Side-chain swaps in a nanobody against a bacterial peptidase M15C domain-containing protein

The nanobody covered a set of β-strands, with their adjoining loops and helical residues, on a bacterial peptidase M15C domain-containing protein. This surface combined exposed hydrophobic side chains with charged residues and accessible backbone groups. All structures and effects on binding described here came from computation, and none was measured.

Target sequence, possibly a single domain of the protein: MRPELRQAYASALLRWLQNPALARLGRPIVTEGYRSAAEQDALYAQGRTKPGRIVTYKQGGASKHNRQPAEALDVAFMLSNGQVSWSAELLRRFAQLMKQANPAIRWGGDWPQFRDRPHFEL

Starting nanobody: QWQLVESGGGLVQAGGSLRLSCTASGFTLSTVHMGWYRQTAGNEREWVALILRTGEIHYADSVKGRFTISRDNAKNTVYLQMNSLKPEDTAVYYCTATRLYYYLYSTDQYWGQGTPVTVSS

The predicted pose of the binder on its target:
């Protein structure tokens, strides 16, 4: 992962955990960072050549997750019971902290046509 | 067909150690998040440990410092090293695999059959 992206996440996470109102709602976790082109193709195959739901529209090499170092990370929230949440409100609040940490970060939740709220990239 | 098979459970004295194994078939561990839950009779399943696809590891407060989760992608196997066991760790331990569908904001979670662990005083 590019150092600028990692540093922004670390800063946003610290601010989140230091705010009791946010921390009690969930803990930010990185669900994806670097993903190889082969791993991306395996995900792409689901719901196409293999059973399951479609989970991506990008083939291997086409994602900022596939760059070396990775130029993207995905965020979700771990609840106290160990379950994973993609609350749009929690992601929006975390995105504010990410942008404050580094204004060059682009958030997939800002995209006008295809919103990808877990996604953060440089 | 996706399967998770736990092994390594048994009877152990308090203060002892056990290592649980969970071998997956029908899918590759590198595409999912892996975890452990445990359940005592009459209670809801309790989360124990999680290892994300990224390698990020999280533990429940009750097991921090005593339990270690690890993953061997080449063997398609996840481990739970349980040290300094207490009678309250007695439970059926379940391995889980969680596939994340971030475009759909949803998960599919797969469960093993469980391996019983009994910690005697």
């Amino acid at each position: 992962m590019r150092p600028e992206l990692r540093q922004a996440y670390a800063s946003a996470l610290l601010r989140w955990l230091q705010n009791p109102a946010l921390a009690r709602l969930g803990r930010p976790i990185v669900t994806e960072g670097y993903r190889s082109a082969a791993e991306q193709d395996a995900l792409y195959a689901q719901g196409r050549t293999k059973p399951g739901r479609i989970v991506t529209y990008k083939q291997g090499g086409a994602s900022k997750h596939n760059r070396q170092p990775a130029e993207a990370l995905d965020v979700a929230f771990m609840l106290s019971n160990g379950q994973v949440s993609w609350s749009a409100e929690l992601l929006r609040r975390f995105a504010q902290l990410m942008k404050q940490a580094n204004p060059a970060i682009r958030w997939g939740g800002d995209w006008p046509q295809f919103r990808d709220r877990p996604h953060f990239e440089l | 067909q996706w399967q998770l098979v736990e092994s390594g459970g048994g009877l152990v004295q308090a203060g002892g150690s056990l290592r649980l194994s969970c071998t997956a078939s029908g899918f590759t561990l590198s595409t999912v998040h892996m975890g452990w839950y445990r359940q005592t009779a009459g209670n809801e399943r309790e989360w124990v440990a999680l290892i994300l696809r990224t390698g990020e590891i999280h533990y429940a407060d009750s097991v921090k410092g005593r339990f270690t989760i690890s993953r061997d992608n080449a063997k398609n196997t996840v481990y739970l090293q349980m040290n300094s066991l207490k009678p309250e760790d007695t439970a059926v331990y379940y391995c889980t695999a969680t596939r994340l569908y971030y475009y759909l904001y949803s998960t599919d979670q797969y469960w093993g059959q469980g391996t019983p662990v009994t910690v005697s005083s």

Residues were numbered sequentially along each chain, without an antibody numbering scheme. In the starting model, CDR2 lay against target R27, I29, V30, E32, E39 and M78, while CDR3 met target T31, R53, V55, W86 and P118. Framework residues reached target M78 and N81 to Q83. Each variant was built from and compared with the incumbent, the best design up to that point.

(1) The paired swaps E56L in CDR2 and R99N in CDR3 scored far below the starting design. Binder E56 had hydrogen-bonded to the backbone of target V30, whereas R99 had no steady partner on the target. The variant could not be placed reliably. Leucine's side chain cannot form that hydrogen bond, which offered a plausible explanation, but the effects of the two swaps were not separated.

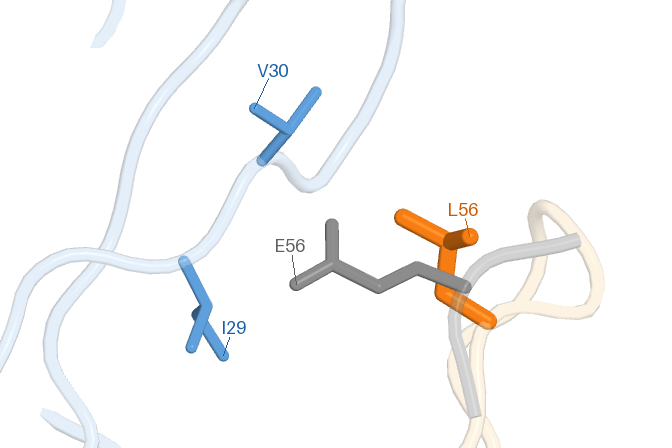
E56L beside target I29 and V30, with the old side chain in gray, the new one in orange and target residues in blue. Throughout, dashed lines are the polar contacts of just the one model drawn; some don't hold up in repeat predictions, and the text doesn't count them.

(2) H58N in CDR2 was predicted to destabilize the complex severely. The histidine had rested against target R27, I29 and M78, and no dependable binding mode emerged with asparagine. The smaller amide probably could not reproduce the fit of the imidazole ring against these strand residues.

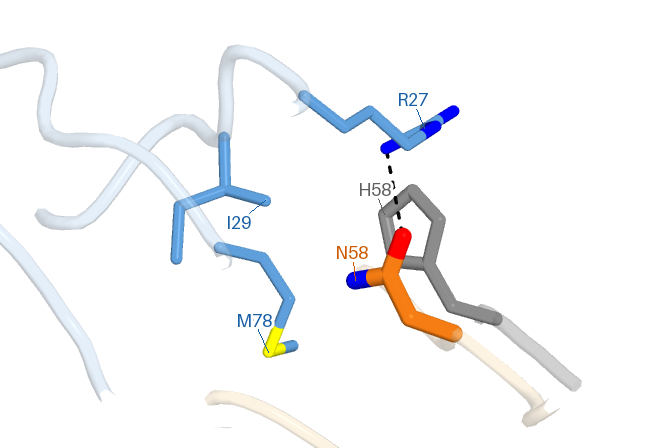
H58N with target R27, I29 and M78.

(3) R53P in CDR2 came out far behind in the prediction. Binder R53 had formed salt bridges with target E32 and E39, and the variant's position on the target was uncertain. Proline removes the positive charge and restricts the backbone, so lost charge pairing, a distorted loop or both may have been responsible.

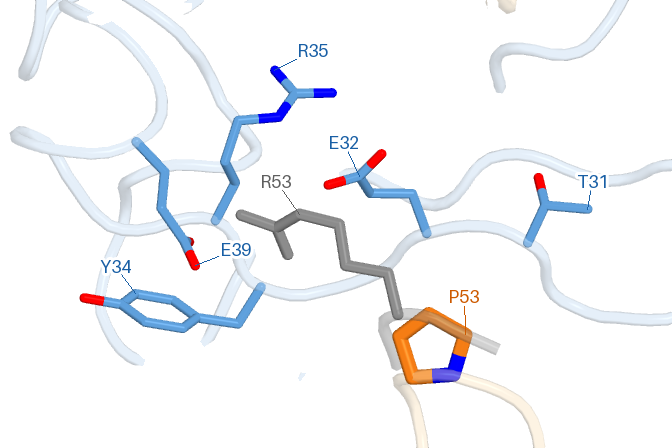
Binder R53P with target T31, E32, Y34, R35 and E39.

(4) L100A in CDR3 scored below the incumbent. The leucine had lain against target T31 and W86, and the alanine variant yielded no trustworthy arrangement of the complex. A methyl group was probably too short to cover the same surface beside the tryptophan ring.

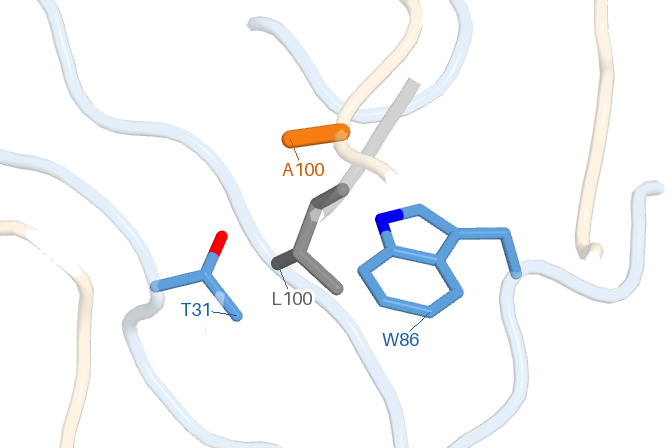
L100A with target T31 and W86.

(5) Together, E56V and H58E were predicted to destabilize the complex greatly. They replaced both the glutamate bonded to the target V30 backbone and the ring lying on target R27, I29 and M78, and the model gave no clear placement. Although the net charge was about the same, a carboxylate at position 58 apparently could not make up for these losses. Neither swap could be blamed individually.

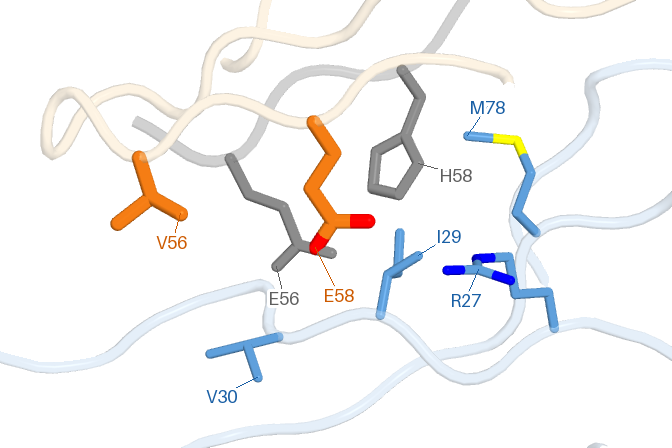
E56V and H58E with target R27, I29, V30 and M78.

(6) Y103N in CDR3 scored about level with the incumbent and was not kept. Asparagine preserved the contact with target V55 and added a hydrogen bond to its backbone, while binder Y105 gained contact with target R117. Position 103 thus seemed not to need an aromatic ring, and the added contacts brought no evident benefit.

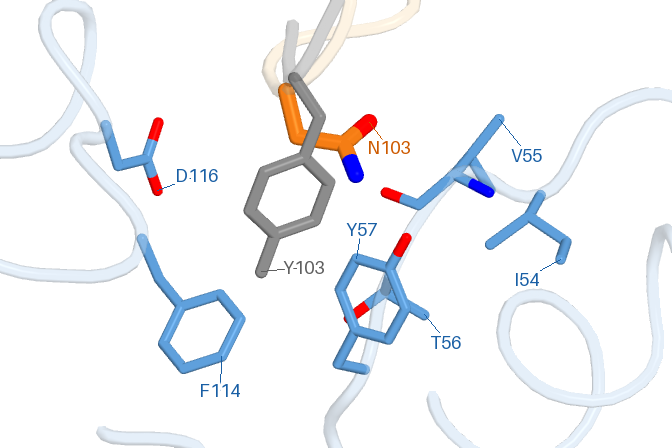
Y103N with target I54, V55, T56, Y57, F114 and D116.

(7) With H58Y, the design fell far behind in the prediction. Histidine's packing on target R27, I29 and M78 gave way to an unresolved binding mode. An aromatic ring alone was evidently insufficient, perhaps because tyrosine's length and terminal hydroxyl suited this patch poorly.

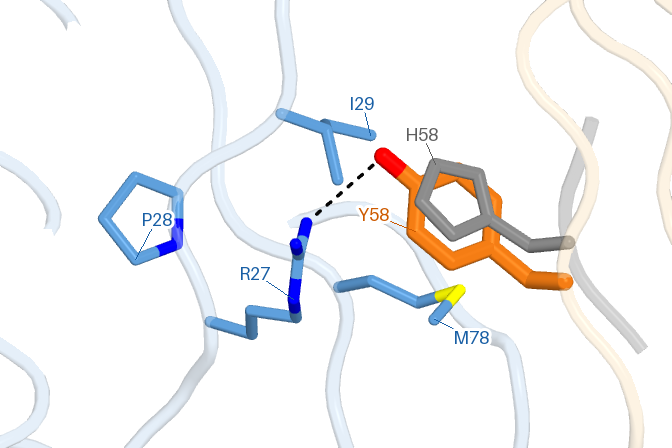
H58Y with target R27, P28, I29 and M78.

(8) Y102P in CDR3 was predicted to stabilize the complex, and this variant became the incumbent. The tyrosine had only grazed target D74, W86 and P118, whereas proline sat against W86. Proline rings often pack well on aromatic faces, and the restricted backbone may also have helped hold the loop in a suitable shape.

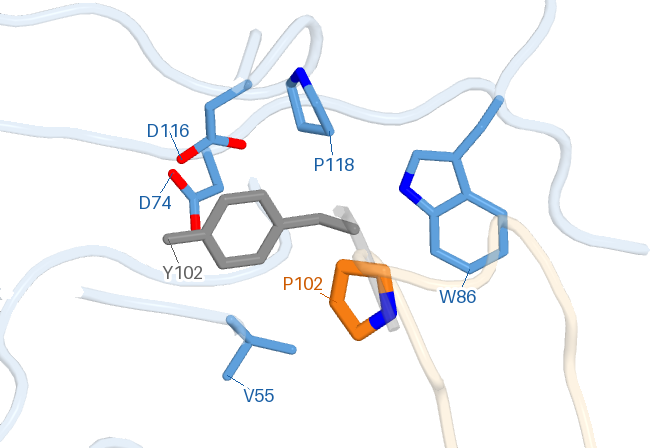
Y102P with target V55, D74, W86, D116 and P118.

(9) T54R in CDR2 left the prediction essentially unchanged and was not carried forward. The threonine had made marginal contact with target V30, T31 and E32. Arginine formed a salt bridge with target E32 and a hydrogen bond to the backbone of target Y34. The cost of ordering and desolvating a long, charged side chain may have offset these interactions.

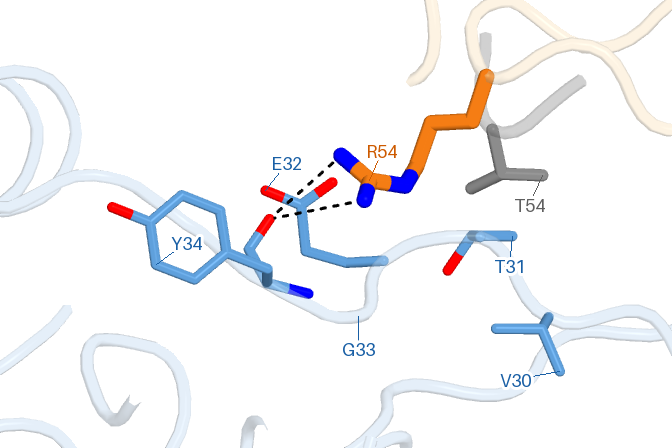
T54R with target V30, T31, E32, G33 and Y34.

(10) The combination of H58W and Y103W scored below the incumbent. Binder W58 retained the contacts with target R27, I29 and M78. Where Y103 had lain against target L43 and V55, W103 met R35 and L43 and hydrogen-bonded to the V55 backbone. Binder T31 and Y101 gained contact with target E39 and L43, respectively, but binder W47 lost target M78 and binder L100 lost target V84. Binder R53 also came close to the like-charged target R35. Lost packing and repulsion may have outweighed the gains, although neither swap was tested alone.

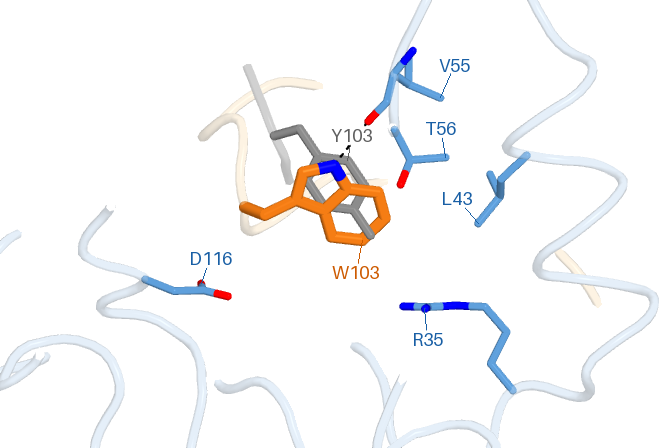
Y103W with target R35, L43, V55, T56 and D116.

(11) E56M was predicted to destabilize the complex markedly. In the incumbent, binder E56 formed a salt bridge with target R27, and with methionine the nanobody had no well-defined position. Methionine has a similar reach but no charge, which suggested that the carboxylate mattered. This agreed with the paired swaps that had put leucine or valine here.

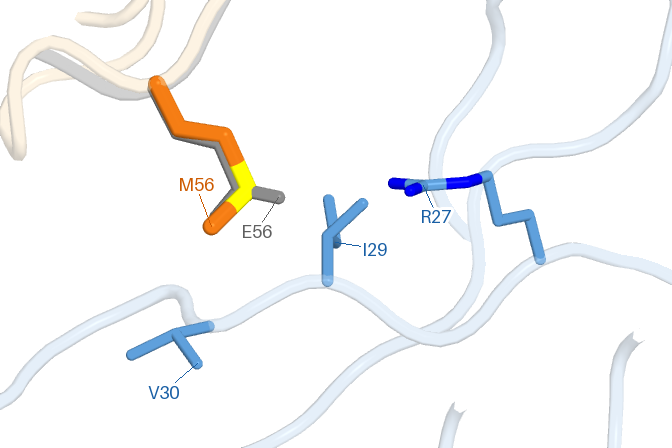
E56M, superimposed on the earlier design's pose, with target R27, I29 and V30.

(12) H33L in CDR1 came out ahead in the prediction and joined Y102P in the incumbent. Histidine had only brushed target T31 and V84, and leucine only brushed V84, so direct contacts did not explain the gain. Elsewhere, binder L52 and T54 gained packing against target T31, T54 hydrogen-bonded to the target V30 backbone, and binder Y105 lost contact with target P118. Leucine may have acted indirectly by letting CDR2 settle against the strand.

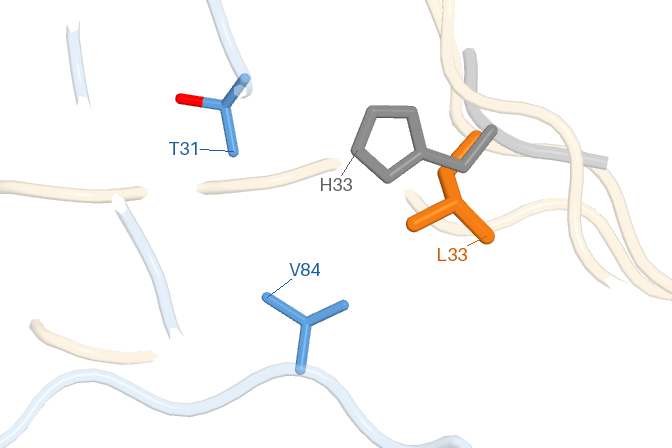
H33L with target T31 and V84.

(13) The CDR3 swaps L100S and S106F together scored far below the incumbent. Binder L100 had covered target T31, V84 and W86, while S106 lay at the fringe of W86. No reliable complex was obtained for the variant. Loss of the leucine's hydrophobic packing would fit the L100A result, but the bulk of phenylalanine might also have contributed.

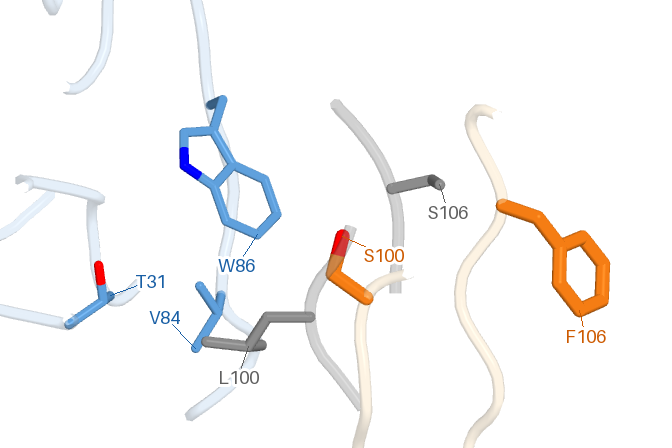
L100S and S106F, superimposed on the earlier design's pose, with target T31, V84 and W86.

(14) Y103H and Y105F were jointly predicted to stabilize the complex, and both entered the incumbent. Binder Y103 had contacted target R53, V55 and D116, with a backbone hydrogen bond to target R53 and another hydrogen bond to D116. Histidine kept only the V55 contact. At position 105, tyrosine had touched target W86 alone, whereas phenylalanine also reached S87, A88, L91 and R117. Removing the hydroxyl may have let the ring sit more snugly in this partly nonpolar site, but the gain could be assigned only to the pair.

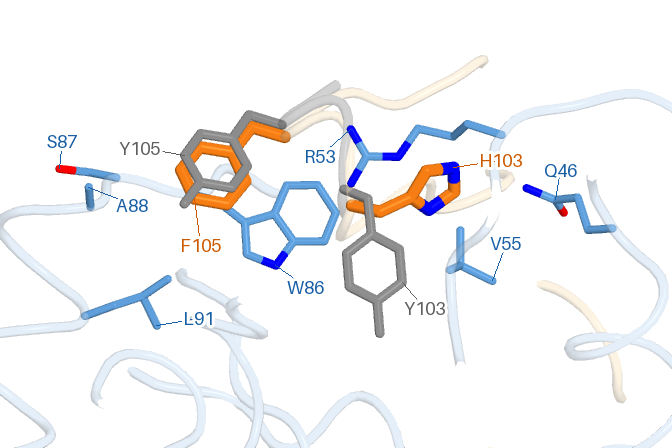
Y103H and Y105F with target Q46, R53, V55, W86, S87, A88 and L91.

(15) S106A scored on a par with the incumbent, and serine was retained. Both side chains made only glancing contact with target W86, suggesting that the serine hydroxyl contributed little.

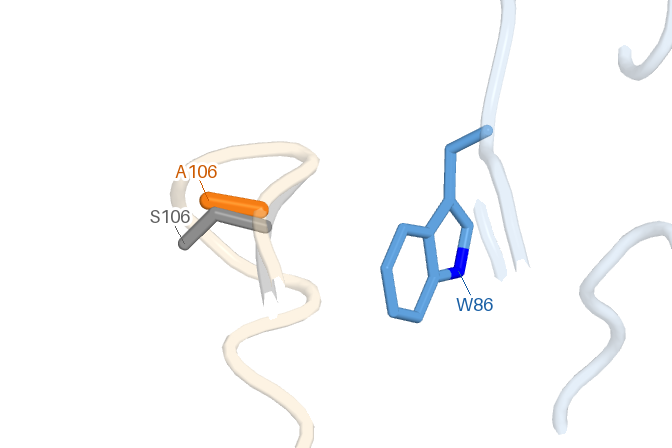
S106A with target W86.

The best design of the series carried H33L, Y102P, Y103H and Y105F. It scored far above the starting nanobody, and its interface was predicted with confidence.

Final nanobody: QWQLVESGGGLVQAGGSLRLSCTASGFTLSTVLMGWYRQTAGNEREWVALILRTGEIHYADSVKGRFTISRDNAKNTVYLQMNSLKPEDTAVYYCTATRLYPHLFSTDQYWGQGTPVTVSS

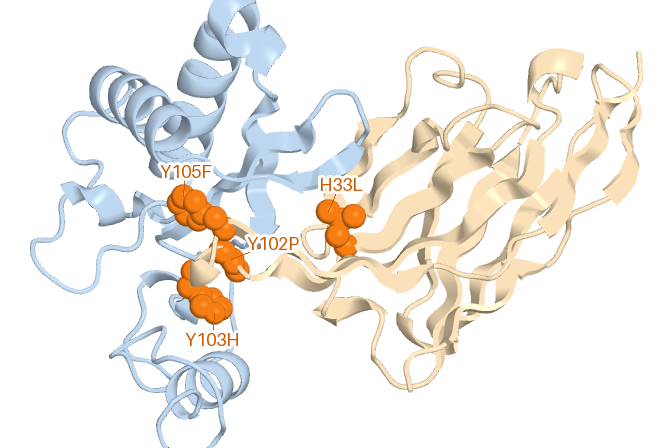
The whole final complex, with the target in pale blue, the binder in pale orange and side chains that differ from the start as orange spheres.

Overall, the predictions favored a charged, closely fitted CDR2: binder R53 paired with target E32 and E39, binder E56 engaged target R27 and the V30 backbone, and binder H58 lay on target R27, I29 and M78. In CDR3 they favored nonpolar packing around target W86, supplied by leucine at 100, proline at 102 and phenylalanine at 105, the last tested only alongside histidine at 103. Leucine was also preferred to histidine at binder position 33. Binder Y37, W47, L50 and L52 contacted the target in both the starting and final models but were never varied.

The predictions disfavored hydrophobic replacements for binder E56, proline at 53, small side chains at 100 and every variant that replaced H58. Arginine at 54, asparagine at 103 and alanine at 106 were tolerated without benefit, so an extra polar contact did not by itself improve predicted binding.